# Substitutions in a helical minibinder against a mycobacterial PNKP phosphatase domain

The site posed a problem of mixed chemistry: aromatic and aliphatic side chains lay among arginines and exposed backbone groups. A binder had to cover the nonpolar patches while accommodating the charged and polar groups beside them. The target was the polynucleotide kinase PNKP phosphatase domain-containing protein from Mycobacterium, possibly represented by a single domain.

Target sequence: MAHRESVVRADRIPAAIVDVDDTLVDARGRRIAQGIEFASRQYRAGRTIVVVTAREARLYRQTTRWLAMNLPVPFVGPFHRRNGDTRPFAVVKAEIYQLLSQRFDIRAAIDDNPDVLAAWRRLGIPEVEAVPARQPS

Starting minibinder, 83 residues: MELSNEEREEEFMEAVENFGDDPDGIAKLEAVMEEVSAQFWDDLLELLDGGDDEEVAELLDAYIEFMKATEAVYAKIEKMEEE

Predicted starting complex, target first:
Amino acid sequence: MAHRESVVRADRIPAAIVDVDDTLVDARGRRIAQGIEFASRQYRAGRTIVVVTAREARLYRQTTRWLAMNLPVPFVGPFHRRNGDTRPFAVVKAEIYQLLSQRFDIRAAIDDNPDVLAAWRRLGIPEVEAVPARQPS
Amino acid sequence: MELSNEEREEEFMEAVENFGDDPDGIAKLEAVMEEVSAQFWDDLLELLDGGDDEEVAELLDAYIEFMKATEAVYAKIEKMEEE
Repeated sequence: MAHRESVVRADRIPAAIVDVDDTLVDARGRRIAQGIEFASRQYRAGRTIVVVTAREARLYRQTTRWLAMNLPVPFVGPFHRRNGDTRPFAVVKAEIYQLLSQRFDIRAAIDDNPDVLAAWRRLGIPEVEAVPARQPS
Repeated sequence: MELSNEEREEEFMEAVENFGDDPDGIAKLEAVMEEVSAQFWDDLLELLDGGDDEEVAELLDAYIEFMKATEAVYAKIEKMEEE
């Protein structure tokens, strides 16, 4: 995927990208404290919270309702993959990053997926936080 | 019957204004939100492949305003249900 350099914009909004699955919510539907606390810290630091997920667009309503009920800060999103998009998570999220960079200055990100974390670091996001992978029970 | 992004925004805003007057209003509003969101997203991704940065930014701004409105709608629904 070609990386486009952002158009120079004087007023890009400082933001933090927050993943959903295994970052804000676990497989049992419970909130994950690290992700919730990250979003709260970034919001208090004056950054817009932008939710980016590998979930498909058909889950938009379900994802949005969960976020509204469980993420205790204002957010933009969720930005998701297209229905039927089977590309790797990091490819999809890098594409979403290119869209977002037209309006947002992405200063921080949190994710559990190592390939996504590597992509964020390569794209130059200065604060990248990993949520540890969970072991199957 | 393809709608422009401005027409999609108008349809959404009309549904938001009217959902409390219709016993099926919440379900209709949610269907409109789902349709609008999916179409905006498809248009954004197509523009990224071939559009210029200003067109992408303008459409992204419109999509963000739509999403802010959906957050406000869900907050209003939750408040109504608490009473």

All structures and binding outcomes here were computed, and none came from an assay.

The binder met the target with its second and third helices. From helix 2, E30 paired with target R61, and W41 lay against target F79, H80, R82, I96 and L99. From helix 3, Y63 and M67 covered target F79, and D61 paired with target R103. Each variant was compared with the reference, meaning the best design up to that point.

## E30K and D61E

Versus the starting design, the E30K/D61E variant was probably the weaker binder. It had no reliable docked structure. Binder E30 had formed a salt bridge with target R61, so lysine would have put like charges together. D61E kept the charge facing target R103 and seemed the milder substitution, though neither was tested alone. The reference stood.

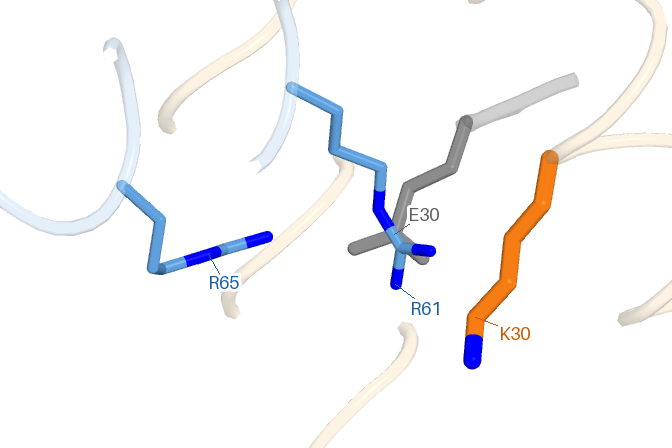
E30K near target R61 and R65, with the old side chain gray, the new one orange and target residues blue. Each close-up shows one of several predicted models, with close polar atoms joined by dashes; the text follows the consensus of the predictions, so the two can differ.

## A57L and Y74F

Introduced into this binder, A57L with Y74F was a predicted improvement. Both lay on helix 3. Alanine had only grazed target Q102, whereas leucine reached across Q102 and R103. Binder Y74 had rested on target R65, and phenylalanine, lacking the hydroxyl, met target Y60, R61 and T64. Broader nonpolar contact plausibly outweighed the loss of binder W41's hydrogen bond to target H80. Both substitutions were carried forward.

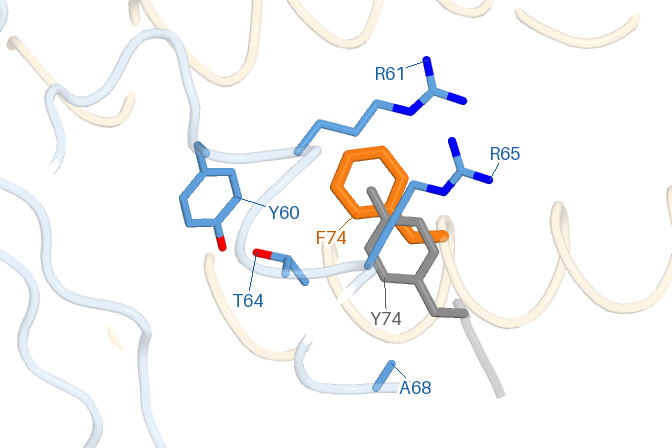
Y74F among target Y60, R61, T64, R65 and A68.

## I26V and D53E

The computed effect of I26V with D53E on binding was negligible. Binder position 26, on helix 2, brushed target R61 before and after, and position 53, on helix 3, did likewise with target Q102. Conservative changes at such marginal contacts presumably had little to alter. Neither was kept.

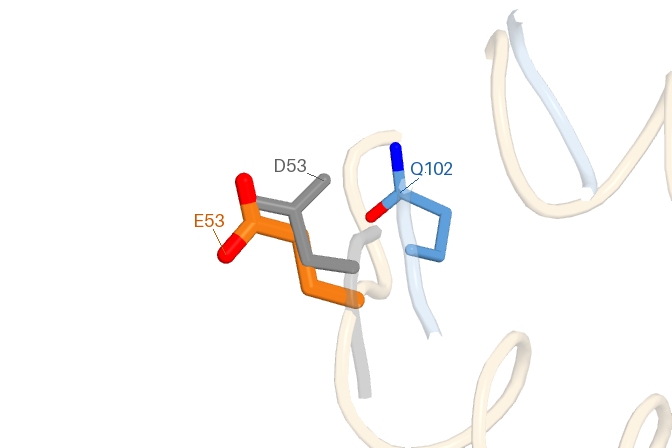
D53E beside target Q102.

## L48Y and E71Q

Against the reference, the L48Y/E71Q variant was predicted to bind more strongly. On helix 2, tyrosine retained leucine's contacts with target Q98 and L99 and added M1 and Q102. On helix 3, glutamate had lain against target T64 and F75, while glutamine hydrogen-bonded to the backbone of F75 and G77. An amide can donate to backbone carbonyls, which a charged carboxylate cannot. Binder E34 also gained a salt bridge with target R61. The credit could not be divided, and this variant became the reference.

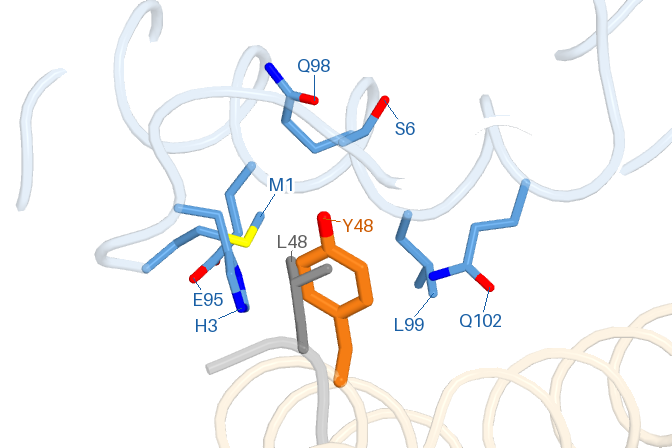
L48Y with target M1, Q98, L99 and Q102.

## Y63R and M67L

Y63R with M67L was a large setback for predicted binding. Binder Y63 had packed against target F79, but arginine found no stable partner. One turn along helix 3, leucine preserved methionine's contacts with target Y60, G77 and F79. Loss of the aromatic pairing was therefore the likelier cause, although binder E34 and E46 also lost salt bridges. Both substitutions were dropped.

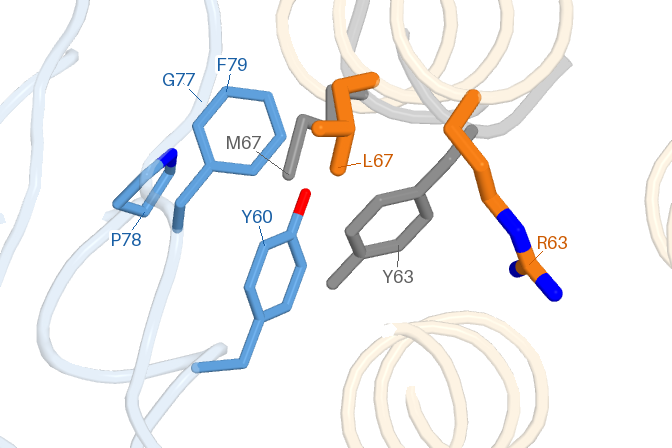
Y63R and M67L near target Y60, G77, P78 and F79.

## E30R and D53E

The modelled effect of E30R with D53E was strongly unfavorable. Binder E30 had lain against target R61 and paired with R65. Arginine held neither contact, E53 lost the aspartate's contact with target V7, and the binder shifted on the surface. Since D53E had been tolerated in an earlier background, the evidence pointed to a positive charge at position 30 being repelled by the target's arginines. The reference was unchanged.

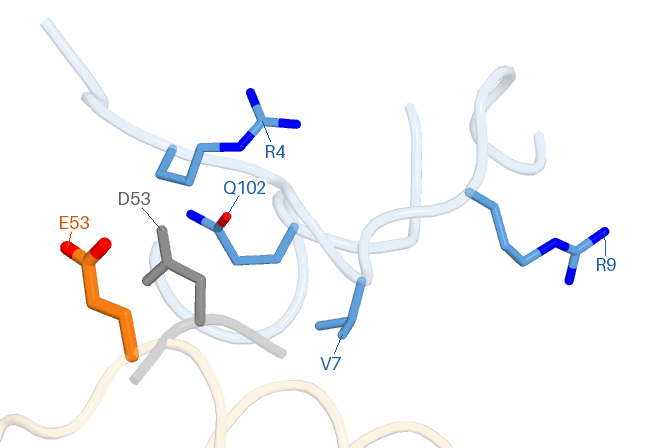
D53E near target R4, V7, R9 and Q102.

## A31S and V56N

Versus the reference, the A31S/V56N variant was probably the weaker binder. Position 31, on helix 2, had no consistent target contact with either residue. On helix 3, valine had skimmed target L99 and Q102, and asparagine skimmed only Q102. These small changes explained the result poorly. Both new residues favor helices less, which may have contributed to losses elsewhere, including binder Q71's hydrogen bond to target F75. The variant was set aside.

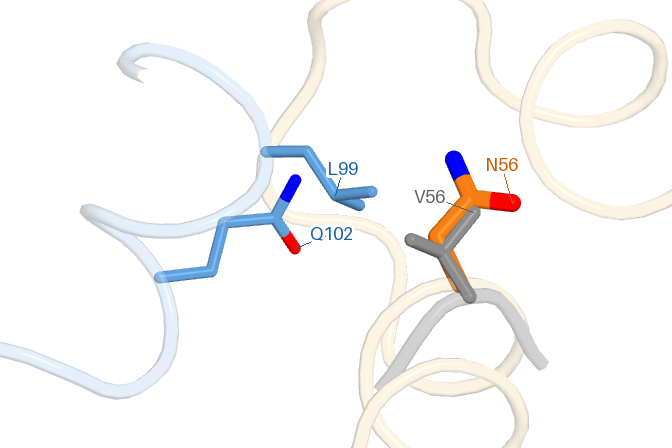
V56N beside target L99 and Q102.

## D49G and L60M

In this binder, D49G with L60M was a neutral change for predicted binding. Glycine gave up the aspartate's faint contacts with target M1 and A2 near the end of helix 2. On helix 3, binder L60 had met target F79, while methionine met L99, L100 and R103. One hydrophobic contact patch was apparently traded for another of similar value. Neither substitution was retained.

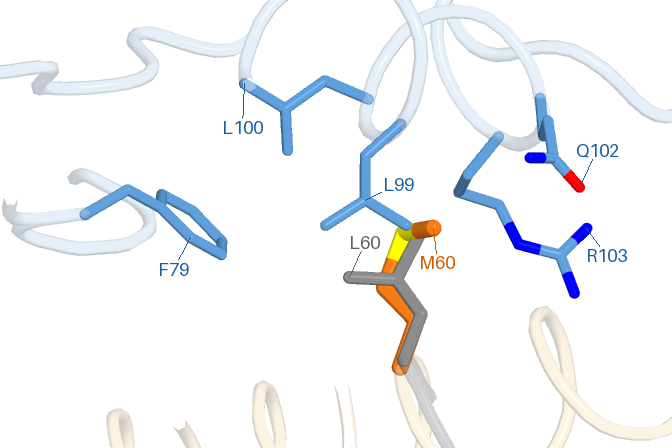
L60M among target F79, L99, L100, Q102 and R103.

## F66P and E78L

The predicted effect of F66P with E78L was severely unfavorable, and the complex could not be placed with confidence. Binder F66 had lain against target Y60, and E78 against target M69. Proline removed an aromatic contact and a backbone hydrogen-bond donor in the middle of helix 3. That seemed more damaging than leucine facing a methionine, but the two were not separated. The reference stood.

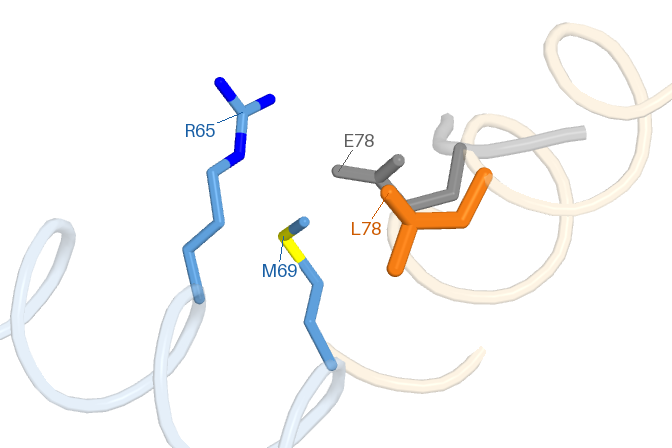
E78L near target R65 and M69, with the variant overlaid on the reference pose.

## D61F and M67L

The D61F/M67L variant was expected to bind about as well as the reference. Phenylalanine gave up binder D61's salt bridge and only grazed target R103, suggesting that this ion pair was dispensable. Leucine again kept the contacts with target Y60, G77 and F79, adding a backbone hydrogen bond to Y60. Its tolerance here strengthened the case against Y63R in the earlier pairing. Neither substitution was carried forward.

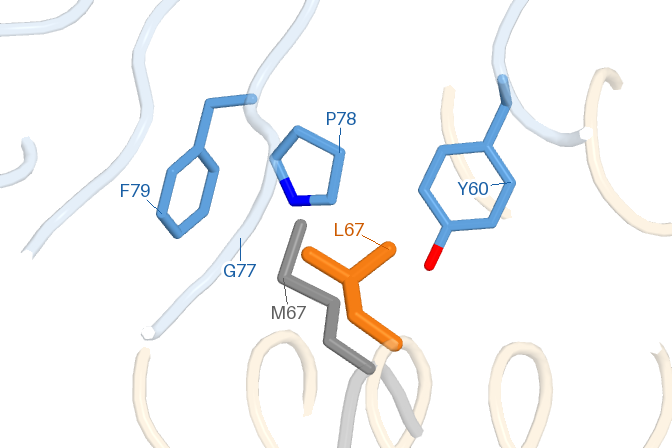
M67L against target Y60, G77, P78 and F79.

## Y63D and I77P

Y63D with I77P was a major setback for modelled binding and yielded no dependable docked structure. Aspartate replaced the binder ring that had covered target F79 with a short, charged group. Binder I77 had hardly reached target R65, but proline there could have distorted helix 3. Either substitution might have sufficed, and both were discarded.

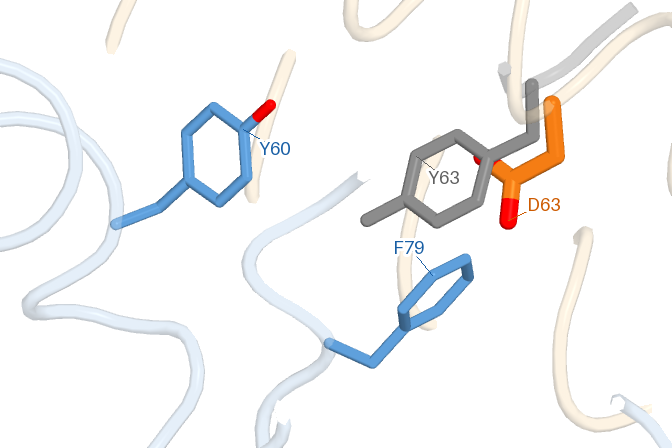
Y63D near target Y60 and F79.

## D49K and F74V

D49K with F74V had no clear effect on predicted binding. Lysine exchanged the aspartate's glancing contacts with target M1 and A2 for an equally faint one with E95. Valine kept phenylalanine's contacts with target T64 and R65 but lost R61. Binder position 74 thus seemed not to require a ring. The reference was retained.

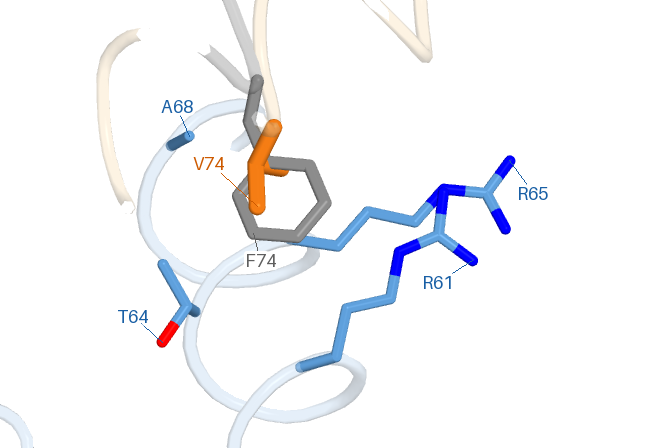
F74V beside target R61, T64, R65 and A68.

## Y48Q and F74Q

Versus the reference, the Y48Q/F74Q variant was probably an equally good binder. Of tyrosine's four target partners, binder Q48 kept only L99, and Q74 kept R65 while losing R61 and T64. The shrunken contacts did not explain the unchanged outcome. The result hinted that the earlier gains owed more to A57L and E71Q than to the rings introduced with them. The reference stayed in place.

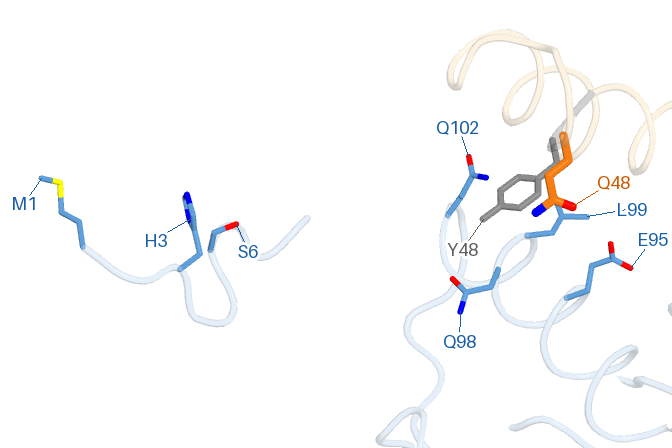
Y48Q near target M1, Q98, L99 and Q102.

## L57S and Q71E

L57S with Q71E was a large setback for computed binding. Binder L57 had spanned target Q102 and R103, whereas serine only brushed R103. Glutamate still touched target F75 but lost glutamine's hydrogen bonds to the F75 and G77 backbone. This supported a role for at least one of these helix 3 positions without showing which. Both L57 and Q71 were kept.

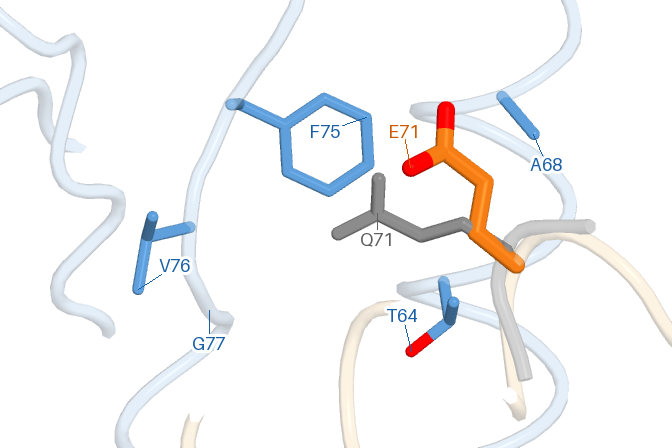
Q71E near target T64, F75, V76 and G77.

## W41M and D49H

The predicted effect of W41M with D49H was favorable. Tryptophan had contacted target F79, H80, I96 and L99 and hydrogen-bonded to the H80 backbone, while methionine touched only H80. Binder S37 and Y63, however, both gained hydrogen bonds to H80, perhaps because the smaller residue let the helices settle differently. Histidine replaced the aspartate's marginal contacts with packing and a hydrogen bond to target E95, which glycine and lysine had not provided. Both substitutions entered the reference, with their separate contributions unresolved.

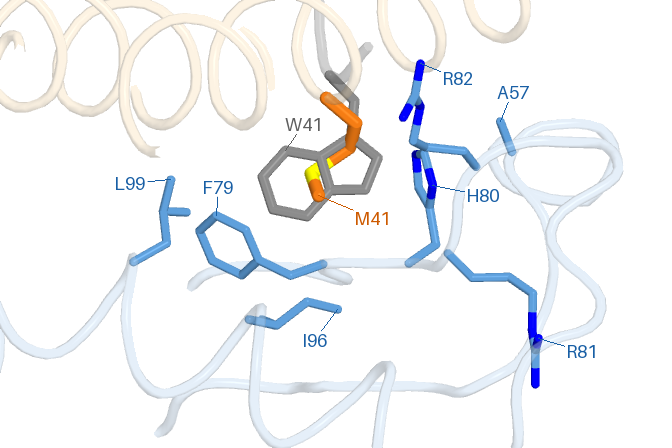
W41M among target F79, H80, R82, I96 and L99.

## E34P and M67Q

Compared with the reference, the E34P/M67Q variant was predicted to be the stronger binder. Proline on helix 2 lay against target R58, as glutamate had, so its contacts suggested no reason for a gain. Glutamine preserved methionine's packing on target G77 and F79 and added a hydrogen bond to the G77 backbone. That bond was a plausible contributor, although M67Q was never tested alone. Both substitutions were carried forward.

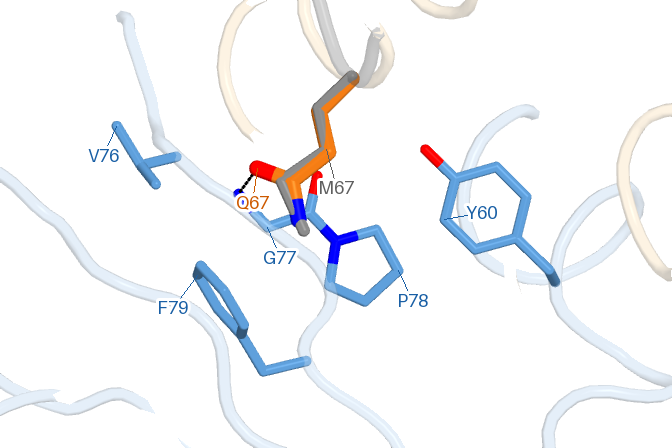
M67Q beside target Y60, G77, P78 and F79.

## The resulting design

The best design overall carried E34P, W41M, L48Y, D49H, A57L, M67Q, E71Q and Y74F. It was predicted to bind far better than the starting design, with a confidently modelled interface.

Final sequence: MELSNEEREEEFMEAVENFGDDPDGIAKLEAVMPEVSAQFMDDLLELYHGGDDEEVLELLDAYIEFQKATQAVFAKIEKMEEE

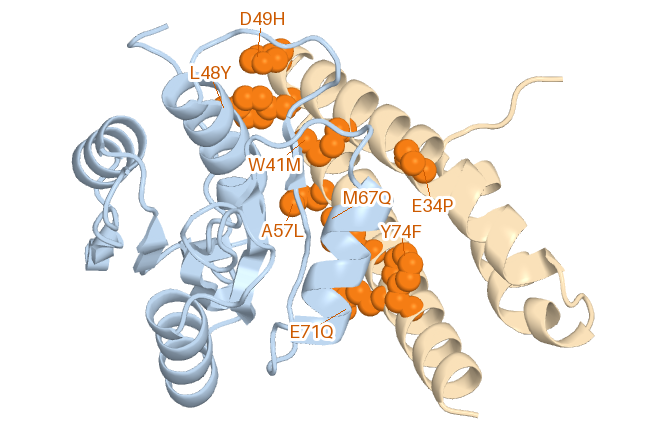
The final complex, with the target pale blue, the binder pale orange and side chains that differ from the start shown as orange spheres.

## What the predictions favored at this site

Because substitutions came in pairs, each preference was an inference. The predictions favored an acid at binder position 30, facing target R61 and R65, and tyrosine at 63, covering target F79 and hydrogen-bonding to H80. They favored glutamines at binder positions 67 and 71, where amides could bond to the backbone of target G77 and F75, and leucine at 57, across target Q102 and R103. Methionine at binder position 41 together with histidine at 49 suited the region around target H80 and E95.

Binder positions 48, 60, 61 and 74 touched the target but tolerated the alternatives tried on the later references, so extra contact there did not assure stronger predicted binding. The changes to avoid were a positive charge at 30, a charged replacement for Y63, and the combined loss of L57 and Q71. Proline accompanied large predicted losses at both helix 3 positions tried, yet it was accommodated at position 34 in helix 2.